A binder for this site on the DinB family protein from Mammaliicoccus had to satisfy two kinds of chemistry at once. The target's helices presented aromatic rings, histidines and a methionine to be shielded from water, while the flanking loops exposed backbone groups in need of hydrogen bonds. A lysine and a glutamate added charges of opposite sign.

Target sequence: MIEKQFQVSYNMLSNIIKDVDEKQADFQLELAKNNIKWQLGHVIMANEAFVFGSEEEGNVLGEKLGESFSPGTSPQDFTGVEPTFQELKDILTQQLERILNALDDKMGQTRKQPVAGMATFDETISFAITHTNYHIGQINLMKNMLMNLDQGV

Starting 64-residue minibinder: HLSEREQIYLNTVPFYFLYIEKGKAKNDEELLEYLYILMSFFFPSASPEKIKSVVRKVIRDLKN

Backbone model:
């Protein structure tokens, strides 16, 4: 059940962003508080924490992504050491495979550190789907608005 | 059109009821901290003070 939800959400996200290039991903729309690159990095960073937990529990992206894509950051905080947008697309694809392979082991396990009182991976994995779909909606809107600006309305 | 504060409010409400139903927090201050953390993922550009202000209002409004 949950495996299918990750597959659907990640496939939708991948399709939305497949034709977005680095310049488009870096572009910040006038009323937006971030851009498509930041949004993608944020989804990847969050799902790594929600599904895999701490580094000891299997998180391998927290060091690379946590400083630049956590809540409270924005593209204005980028220093140039972040992955490229193409690298983030590749990481998203690789992360889906890792998630699908890990879910059977993670479901039913207690986290070493609770997140917002969610002491089990069942809870944080369920939240991850909701959070992912929230940001997919924002990414889709940003992409559509960006493509309309390029087309002149 | 919903302001950012109204959007935070709207998204906090279902988690308030979930957390009350499941007994996740011992008191309102712990509930505030949990709901703040959740909302910070949805509204990553909002200041902690703004999110906490709205979450406090949700807790206050729905407790009675």
């Amino acid at each position: 059940m949950i495996e299918k939800q990750f597959q659907v959400s990640y496939n939708m996200l991948s399709n939305i962003i497949k034709d977005v290039d680095e310049k488009q991903a870096d572009f910040q729309l006038e009323l937006a508080k971030n851009n498509i690159k930041w949004q993608l990095g944020h989804v990847i960073m969050a799902n790594e924490a929600f599904v895999f937990g701490s580094e000891e529990e299997g998180n391998v992206l927290g060091e690379k992504l946590g400083e630049s894509f956590s809540p409270g950051t924005s593209p204005q905080d980028f220093t140039g050491v972040e992955p490229t947008f193409q690298e983030l697309k590749d990481i998203l694809t690789q992360q889906l495979e890792r998630i699908l392979n890990a879910l059977d082991d993670k479901m039913g396990q207690t986290r070493k550190q609770p997140v917002a009182g969610m002491a089990t991976f069942d809870e944080t994995i369920s939240f991850a789907i909701t959070h992912t779909n929230y940001h997919i909606g924002q990414i889709n809107l940003m992409k559509n608005m960006l493509m309309n600006l390029d087309q002149g309305v | 059109h919903l302001s950012e504060r109204e959007q935070i409010y709207l998204n906090t409400v279902p988690f308030y009821f979930l957390y009350i139903e499941k007994g996740k927090a011992k008191n309102d201050e712990e509930l505030l901290e949990y709901l703040y953390i959740l909302m910070s993922f949805f509204f990553p550009s909002a200041s902690p003070e703004k999110i906490k202000s709205v979450v406090r209002k949700v807790i206050r409004d729905l407790k009675n």

None of these binders was made or assayed; all structures and binding effects were computed.

Trial 1 introduced F41→W and F42→I in the binder's second helix. F41 had rested against target A46, F50, P71 and H131, and F42 against target F127, T130, H131 and Y134. With these changes, predicted binding improved, and both were kept. W41 retained the backbone hydrogen bonds to target H42, H131 and H135 and traded packing on H131 for H42, M45 and F127, whereas I42 covered only target F127 and Y134. The larger indole may have outweighed the smaller neighbor, although neither change was isolated.

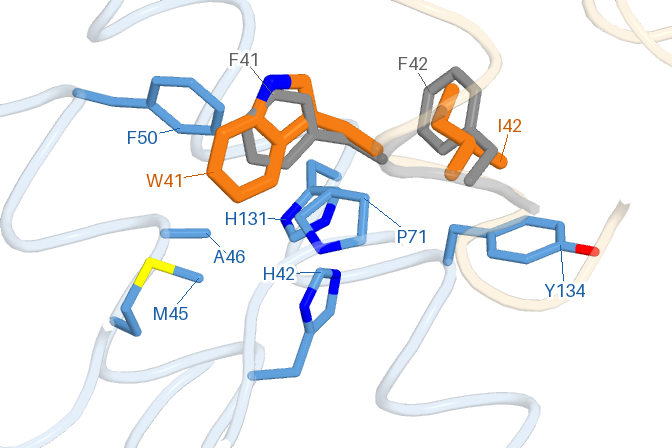
F41→W and F42→I (old side chains gray, new orange) with target H42, M45, A46, F50, P71, H131 and Y134 (blue). Dashes in these pictures mark polar contacts in a single prediction; some don't hold up in repeat predictions, and the text doesn't count them.

Trial 2 combined W41→F with the loop changes K24→L and S45→D. W41 had occupied the pocket around target M45, K24 had bonded to target E123 and the G117 backbone, and S45 had met target K33 and N34. Computed affinity following these changes turned out about the same, and none was adopted. F41 no longer packed against target H42, M45 or F127, L24 lost both polar links, and D45 kept the serine's contacts. The contacts did not explain why these losses cost so little.

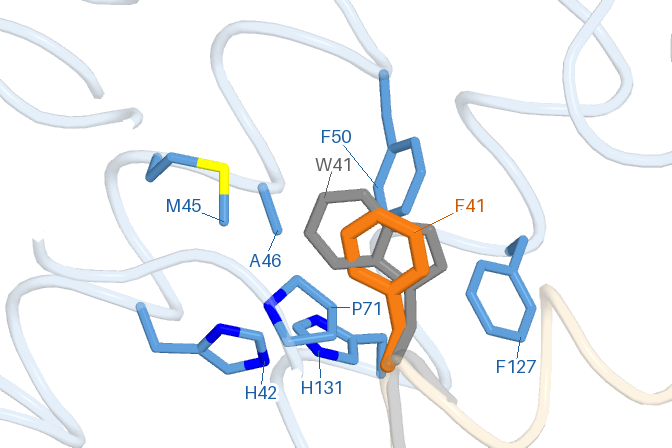
W41→F with target H42, M45, A46, F50, P71, F127 and H131.

Trial 3 made L38→A and I42→Q in the second helix, where L38 had covered target A116 and F127, and I42 target F127 and Y134. Once the binder acquired these changes, the complex was predicted to be far less stable, and they were discarded. The binder could not be placed reliably. Shrinking one side chain and making the other polar probably stripped hydrophobic cover from target F127.

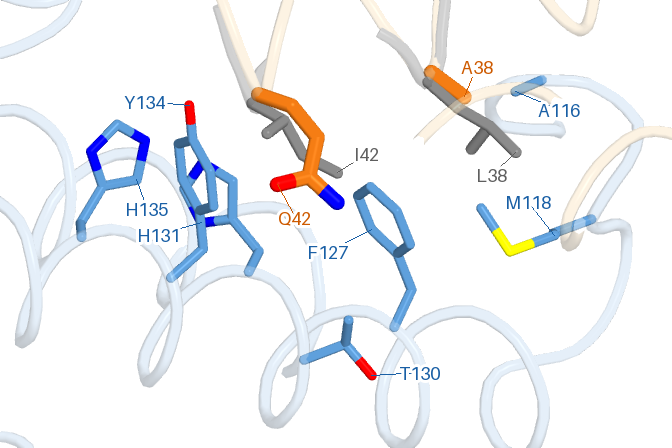
L38→A and I42→Q near target A116, M118, F127 and Y134.

Trial 4 brought E4→D and F15→Y to the first helix and Y34→L to the second. E4 had formed a salt bridge with target K33, F15 had touched target F127, and Y34 had lain over target A116 and G117. In the model, the changes rendered the binder less sticky toward the target, and they were dropped. All those contacts persisted, leaving the cause unclear, though leucine may have covered the loop less well than a flat ring.

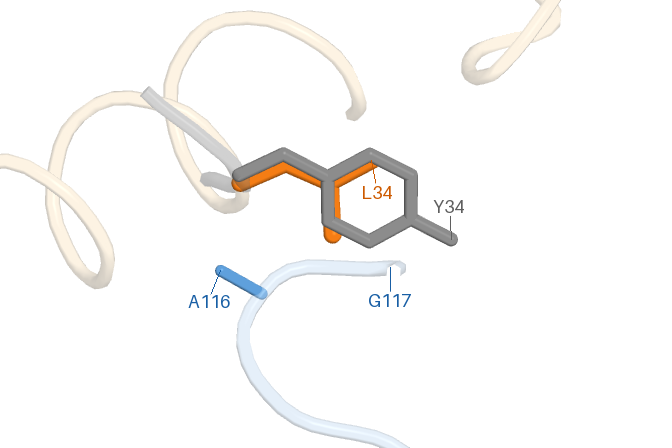
Y34→L beside target A116 and G117.

Trial 5 comprised N11→D, Y34→F, I42→V and A46→F. Binder N11, in the first helix, had grazed target Y134, and binder A46, in a loop, target K33. Y34 had covered target A116 and G117, and I42 target F127 and Y134. The changes were predicted to make the binder bind no differently, so the best design so far stood. D11 and F34 behaved like their predecessors, V42 lost target F127, and F46 settled against target K33, so small gains and losses may have cancelled.

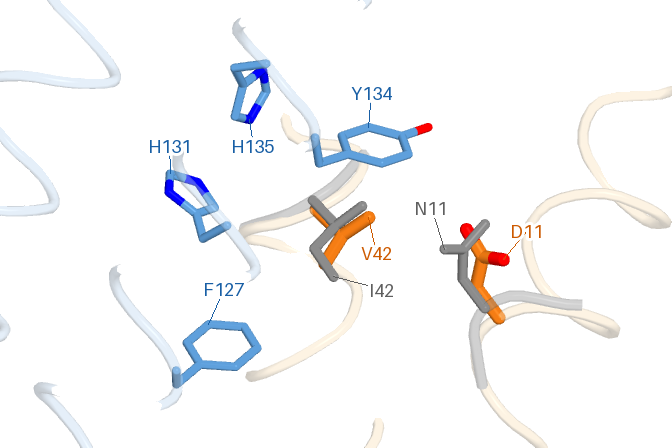
I42→V and N11→D with target F127, H131, Y134 and H135.

Trial 6 applied E4→Q, Y19→R and Y34→H. E4 had paired with target K33, Y19 in the first helix had hydrogen-bonded to the target A116 backbone, and Y34 had leaned on that same loop. With these changes, modelled binding weakened sharply, and they were rejected. H34 stayed on the loop, but Q4 and R19 found no lasting partner, and binder F15, K24 and S45 also lost contacts, suggesting that the rim of the interface had loosened.

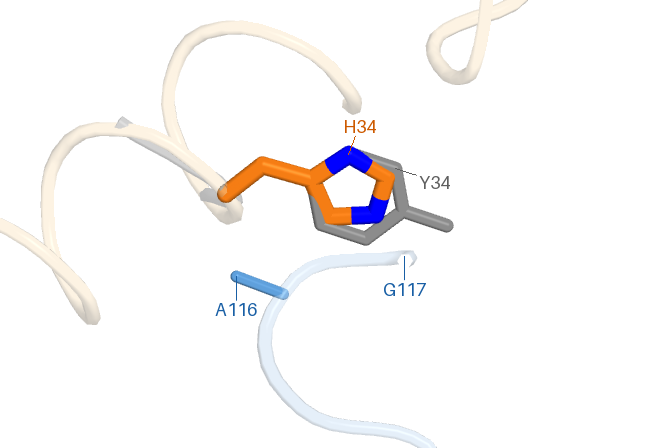
Y34→H beside target A116 and G117.

Trial 7 joined F15→Y, S40→I, I42→F and K50→E. F15 had touched target F127, S40 had brushed target P71, and I42 had met target F127 and Y134, while K50, in the third helix, sat near the like charge of target K33. Predicted affinity following these changes turned out higher, and all were carried forward. F42 regained target T130 and H131 and added a backbone hydrogen bond to Y134, although binder W41 lost its bond to target H42. Y15 and I40 changed little, and E50 made no persistent contact. Fuller aromatic packing and relief of charge repulsion were both plausible contributors.

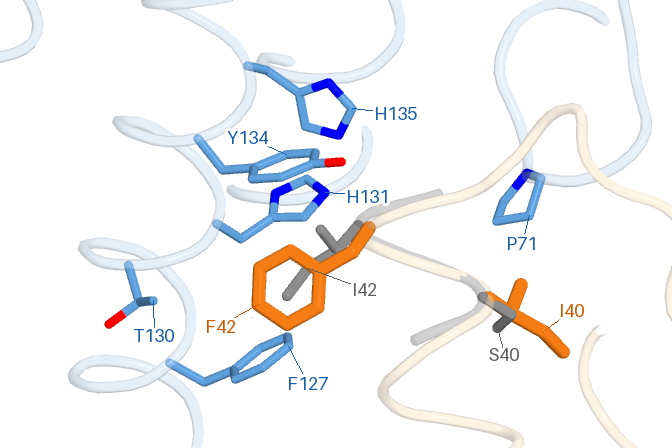
I42→F and S40→I with target P71, F127, T130, H131, Y134 and H135.

Trial 8 paired E4→W with Y34→W, replacing the partner of target K33 and the ring over target A116 and G117. With both tryptophans in the binder, the complex was expected to be much less stable, and neither was kept. W34 still lay on the loop, but W4 had no stable contact. The lost salt bridge was a likely cost, perhaps compounded by extra bulk at binder position 34.

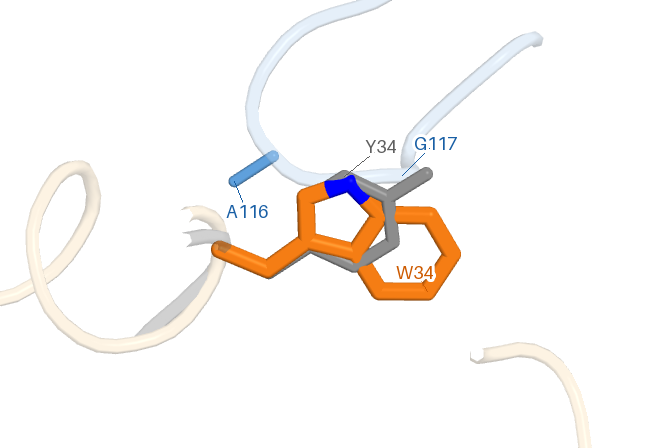
Y34→W beside target A116 and G117.

Trial 9 made E4→D, Y19→F and F42→L. E4 had bridged to target K33, Y19 had bonded to target A116, and F42 had spanned target F127, T130, H131 and Y134. The changes left the modelled binder less sticky toward the target and were set aside. D4 kept the bridge, but F19 lacked the hydroxyl for a hydrogen bond, and L42 lost target T130 and the bond to Y134. Any of these losses could have contributed.

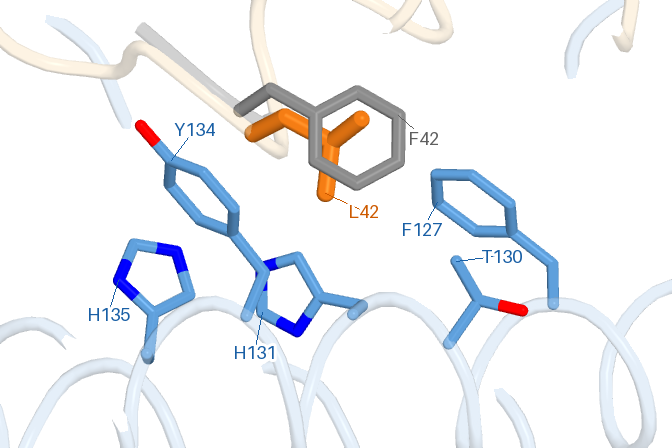
F42→L with target F127, T130, H131, Y134 and H135.

Trial 10 introduced H1→M at the binder's N-terminus, with N11→L and F17→K in its first helix. H1 and F17 had no regular contact, and N11 only skimmed target Y134. The changes made the binder bind the target better in the prediction, giving a new best design so far. L11 now packed against target Y134, while M1 and K17 stayed off the interface. A nonpolar side chain on that ring was the simplest explanation, though its effect was not separated from the others.

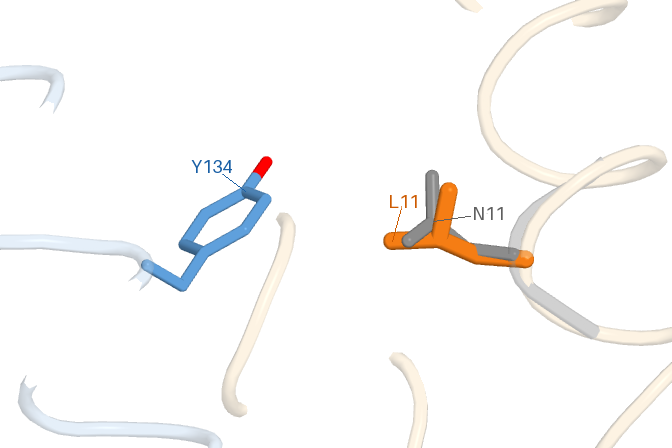
N11→L beside target Y134.

Trial 11 combined Y19→L, Y34→T, I37→R and P44→N. Binder Y19, Y34 and I37 had converged on target A116, while P44, in a loop, had nestled against target W38 and P71 and bonded backbone to backbone with G72. With these changes, predicted binding weakened greatly, and none was retained. No dependable arrangement of the complex emerged, possibly because the fit to two target loops had been disturbed together.

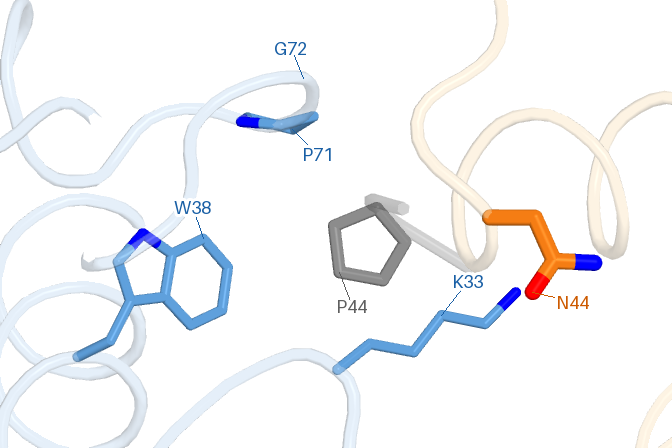
P44→N, overlaid on the earlier design's pose, with target K33, W38, P71 and G72.

Trial 12 applied K24→A, Y34→I, F42→Y and F43→L. K24 had engaged target G117 and E123, Y34 target A116 and G117, and F42 target F127, T130 and Y134, which binder loop residue F43 scarcely reached. Computed affinity following these changes turned out far lower, and they were abandoned. The binding geometry was too uncertain to assign contacts. Burial of a hydroxyl at binder position 42 and loss of the ring at 34 were possible causes.

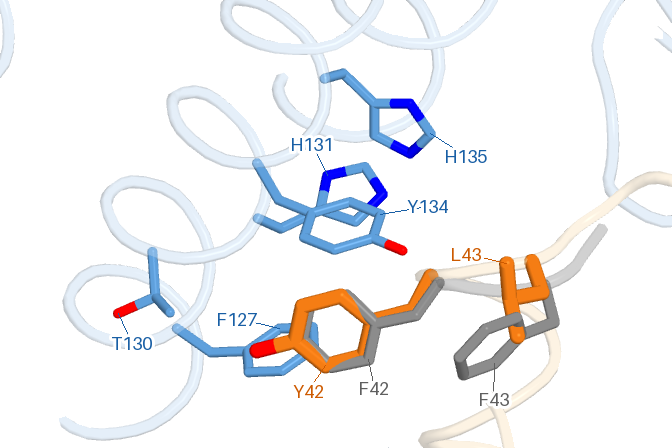
F42→Y and F43→L with target F127, T130, H131, Y134 and H135.

Trial 13 made Y15→T and Y19→F in the first helix, where Y15 had rested on target F127 and Y19 had bonded to the target A116 backbone. Once the binder carried this pair, the modelled complex was far less stable, so the tyrosines stayed. T15 fell out of contact, F19 merely grazed target A116, and binder L11 left target Y134. The helix probably depended on the ring, the hydroxyl or both to stay seated.

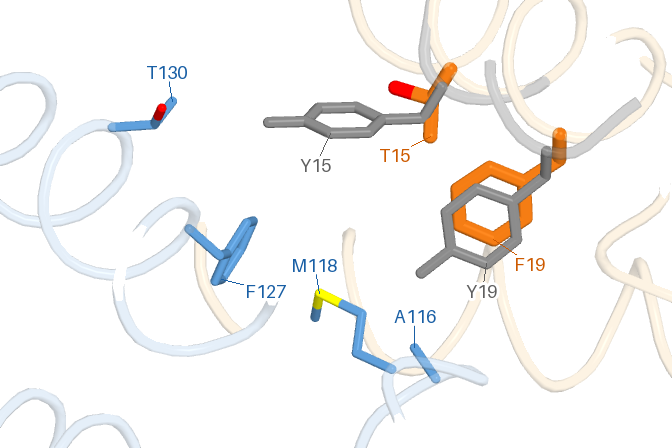
Y15→T and Y19→F with target A116, M118, F127 and T130.

Trial 14 comprised E4→W, I37→F and F42→V. E4 had paired with target K33, I37 had touched target A116, and F42 had covered target F127, T130 and Y134. In the prediction, the changes rendered the binder much less sticky toward the target, and they were dropped. F37 additionally reached target V115, but W4 lost the salt bridge, V42 lost target T130 and the bond to Y134, and binder P44 left target P71 and G72. Valine had been tolerated in place of isoleucine earlier, which pointed to the missing bridge or a shifted second helix as further costs.

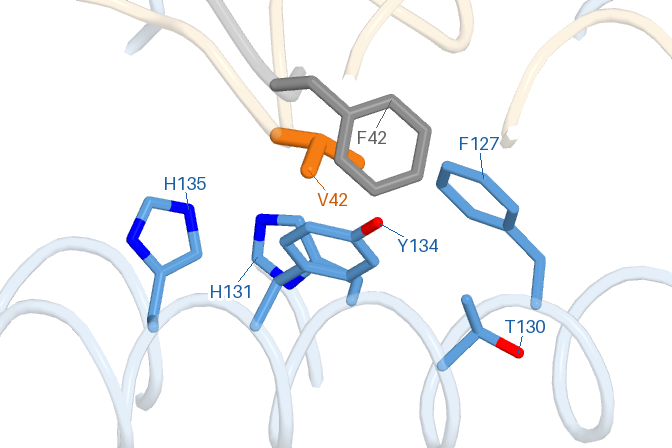
F42→V with target F127, T130, H131, Y134 and H135.

Trial 15 paired Y15→H with K24→E, altering the ring on target F127 and the lysine linked to target G117 and E123. The changes were predicted to make the binder bind far worse and were rejected. No trustworthy placement was found. Since leucine had been tolerated at binder position 24, repulsion from target E123 or the more polar ring at binder position 15 seemed likelier causes than the lost salt bridge alone.

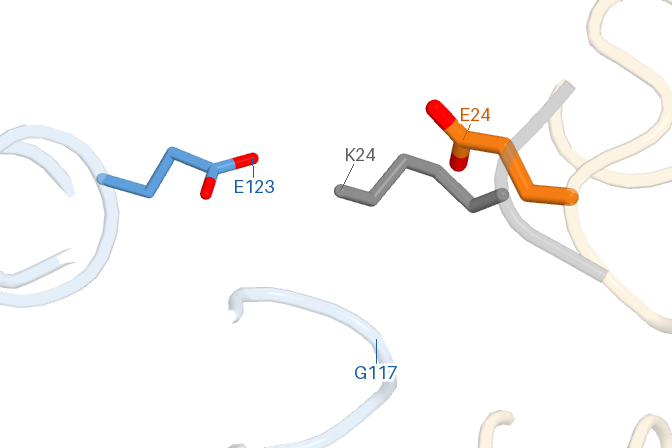
K24→E with target G117 and E123.

Trial 16 introduced L11→F, Y34→L, I40→L and S45→D. On the target, L11 had contacted Y134, Y34 had covered A116 and G117, I40 by now rested on P71, and S45 touched K33. With these changes, computed binding weakened, and none was adopted. F11 and L34 kept their partners, D45 added a hydrogen bond to target N34, and L40 drew back from target P71. The contacts gave no clear cause, although Y34→L had also accompanied the predicted decline in trial 4.

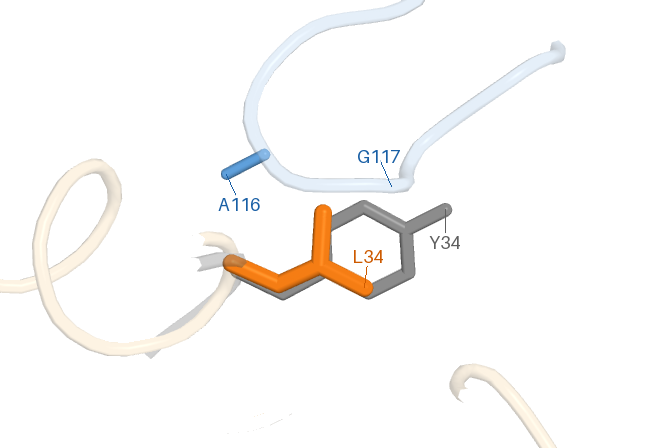
Y34→L beside target A116 and G117.

The best design overall came from trial 10 and was predicted to bind far better than the start, with a confidently modelled interface. It carried H1→M, N11→L, F15→Y, F17→K, S40→I, W in place of F41, and K50→E.

Final sequence: MLSEREQIYLLTVPYYKLYIEKGKAKNDEELLEYLYILMIWFFPSASPEEIKSVVRKVIRDLKN

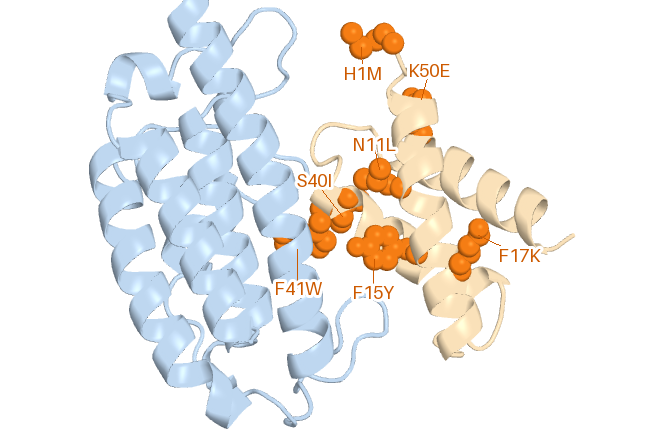
The final complex, with the target pale blue, the binder pale orange and side chains that differ from the start as orange spheres.

The predictions favored a hydrophobic center on the binder's second helix. Binder W41 filled the pocket around target M45 and F50 while its backbone bonded to target histidines, although phenylalanine served comparably in one combination. Binder F42 and L38, supported by L11 and a phenylalanine or tyrosine at position 15, covered the surface around target F127 and Y134. At the target's A116 loop, the favored binder residues were Y19 with its hydroxyl, an aliphatic I37, and tyrosine or phenylalanine at position 34, while binder I40 and P44 fitted against target P71.

At the edges, the predictions favored an acid at binder position 4 facing target K33, no lysine at binder position 50, and no acid at binder position 24 beside target E123. They disfavored designs with small or polar residues across the hydrophobic center, tryptophan at position 4, a replacement for Y19, or an aliphatic side chain at position 34. Because every trial combined changes, each of these preferences remained an inference.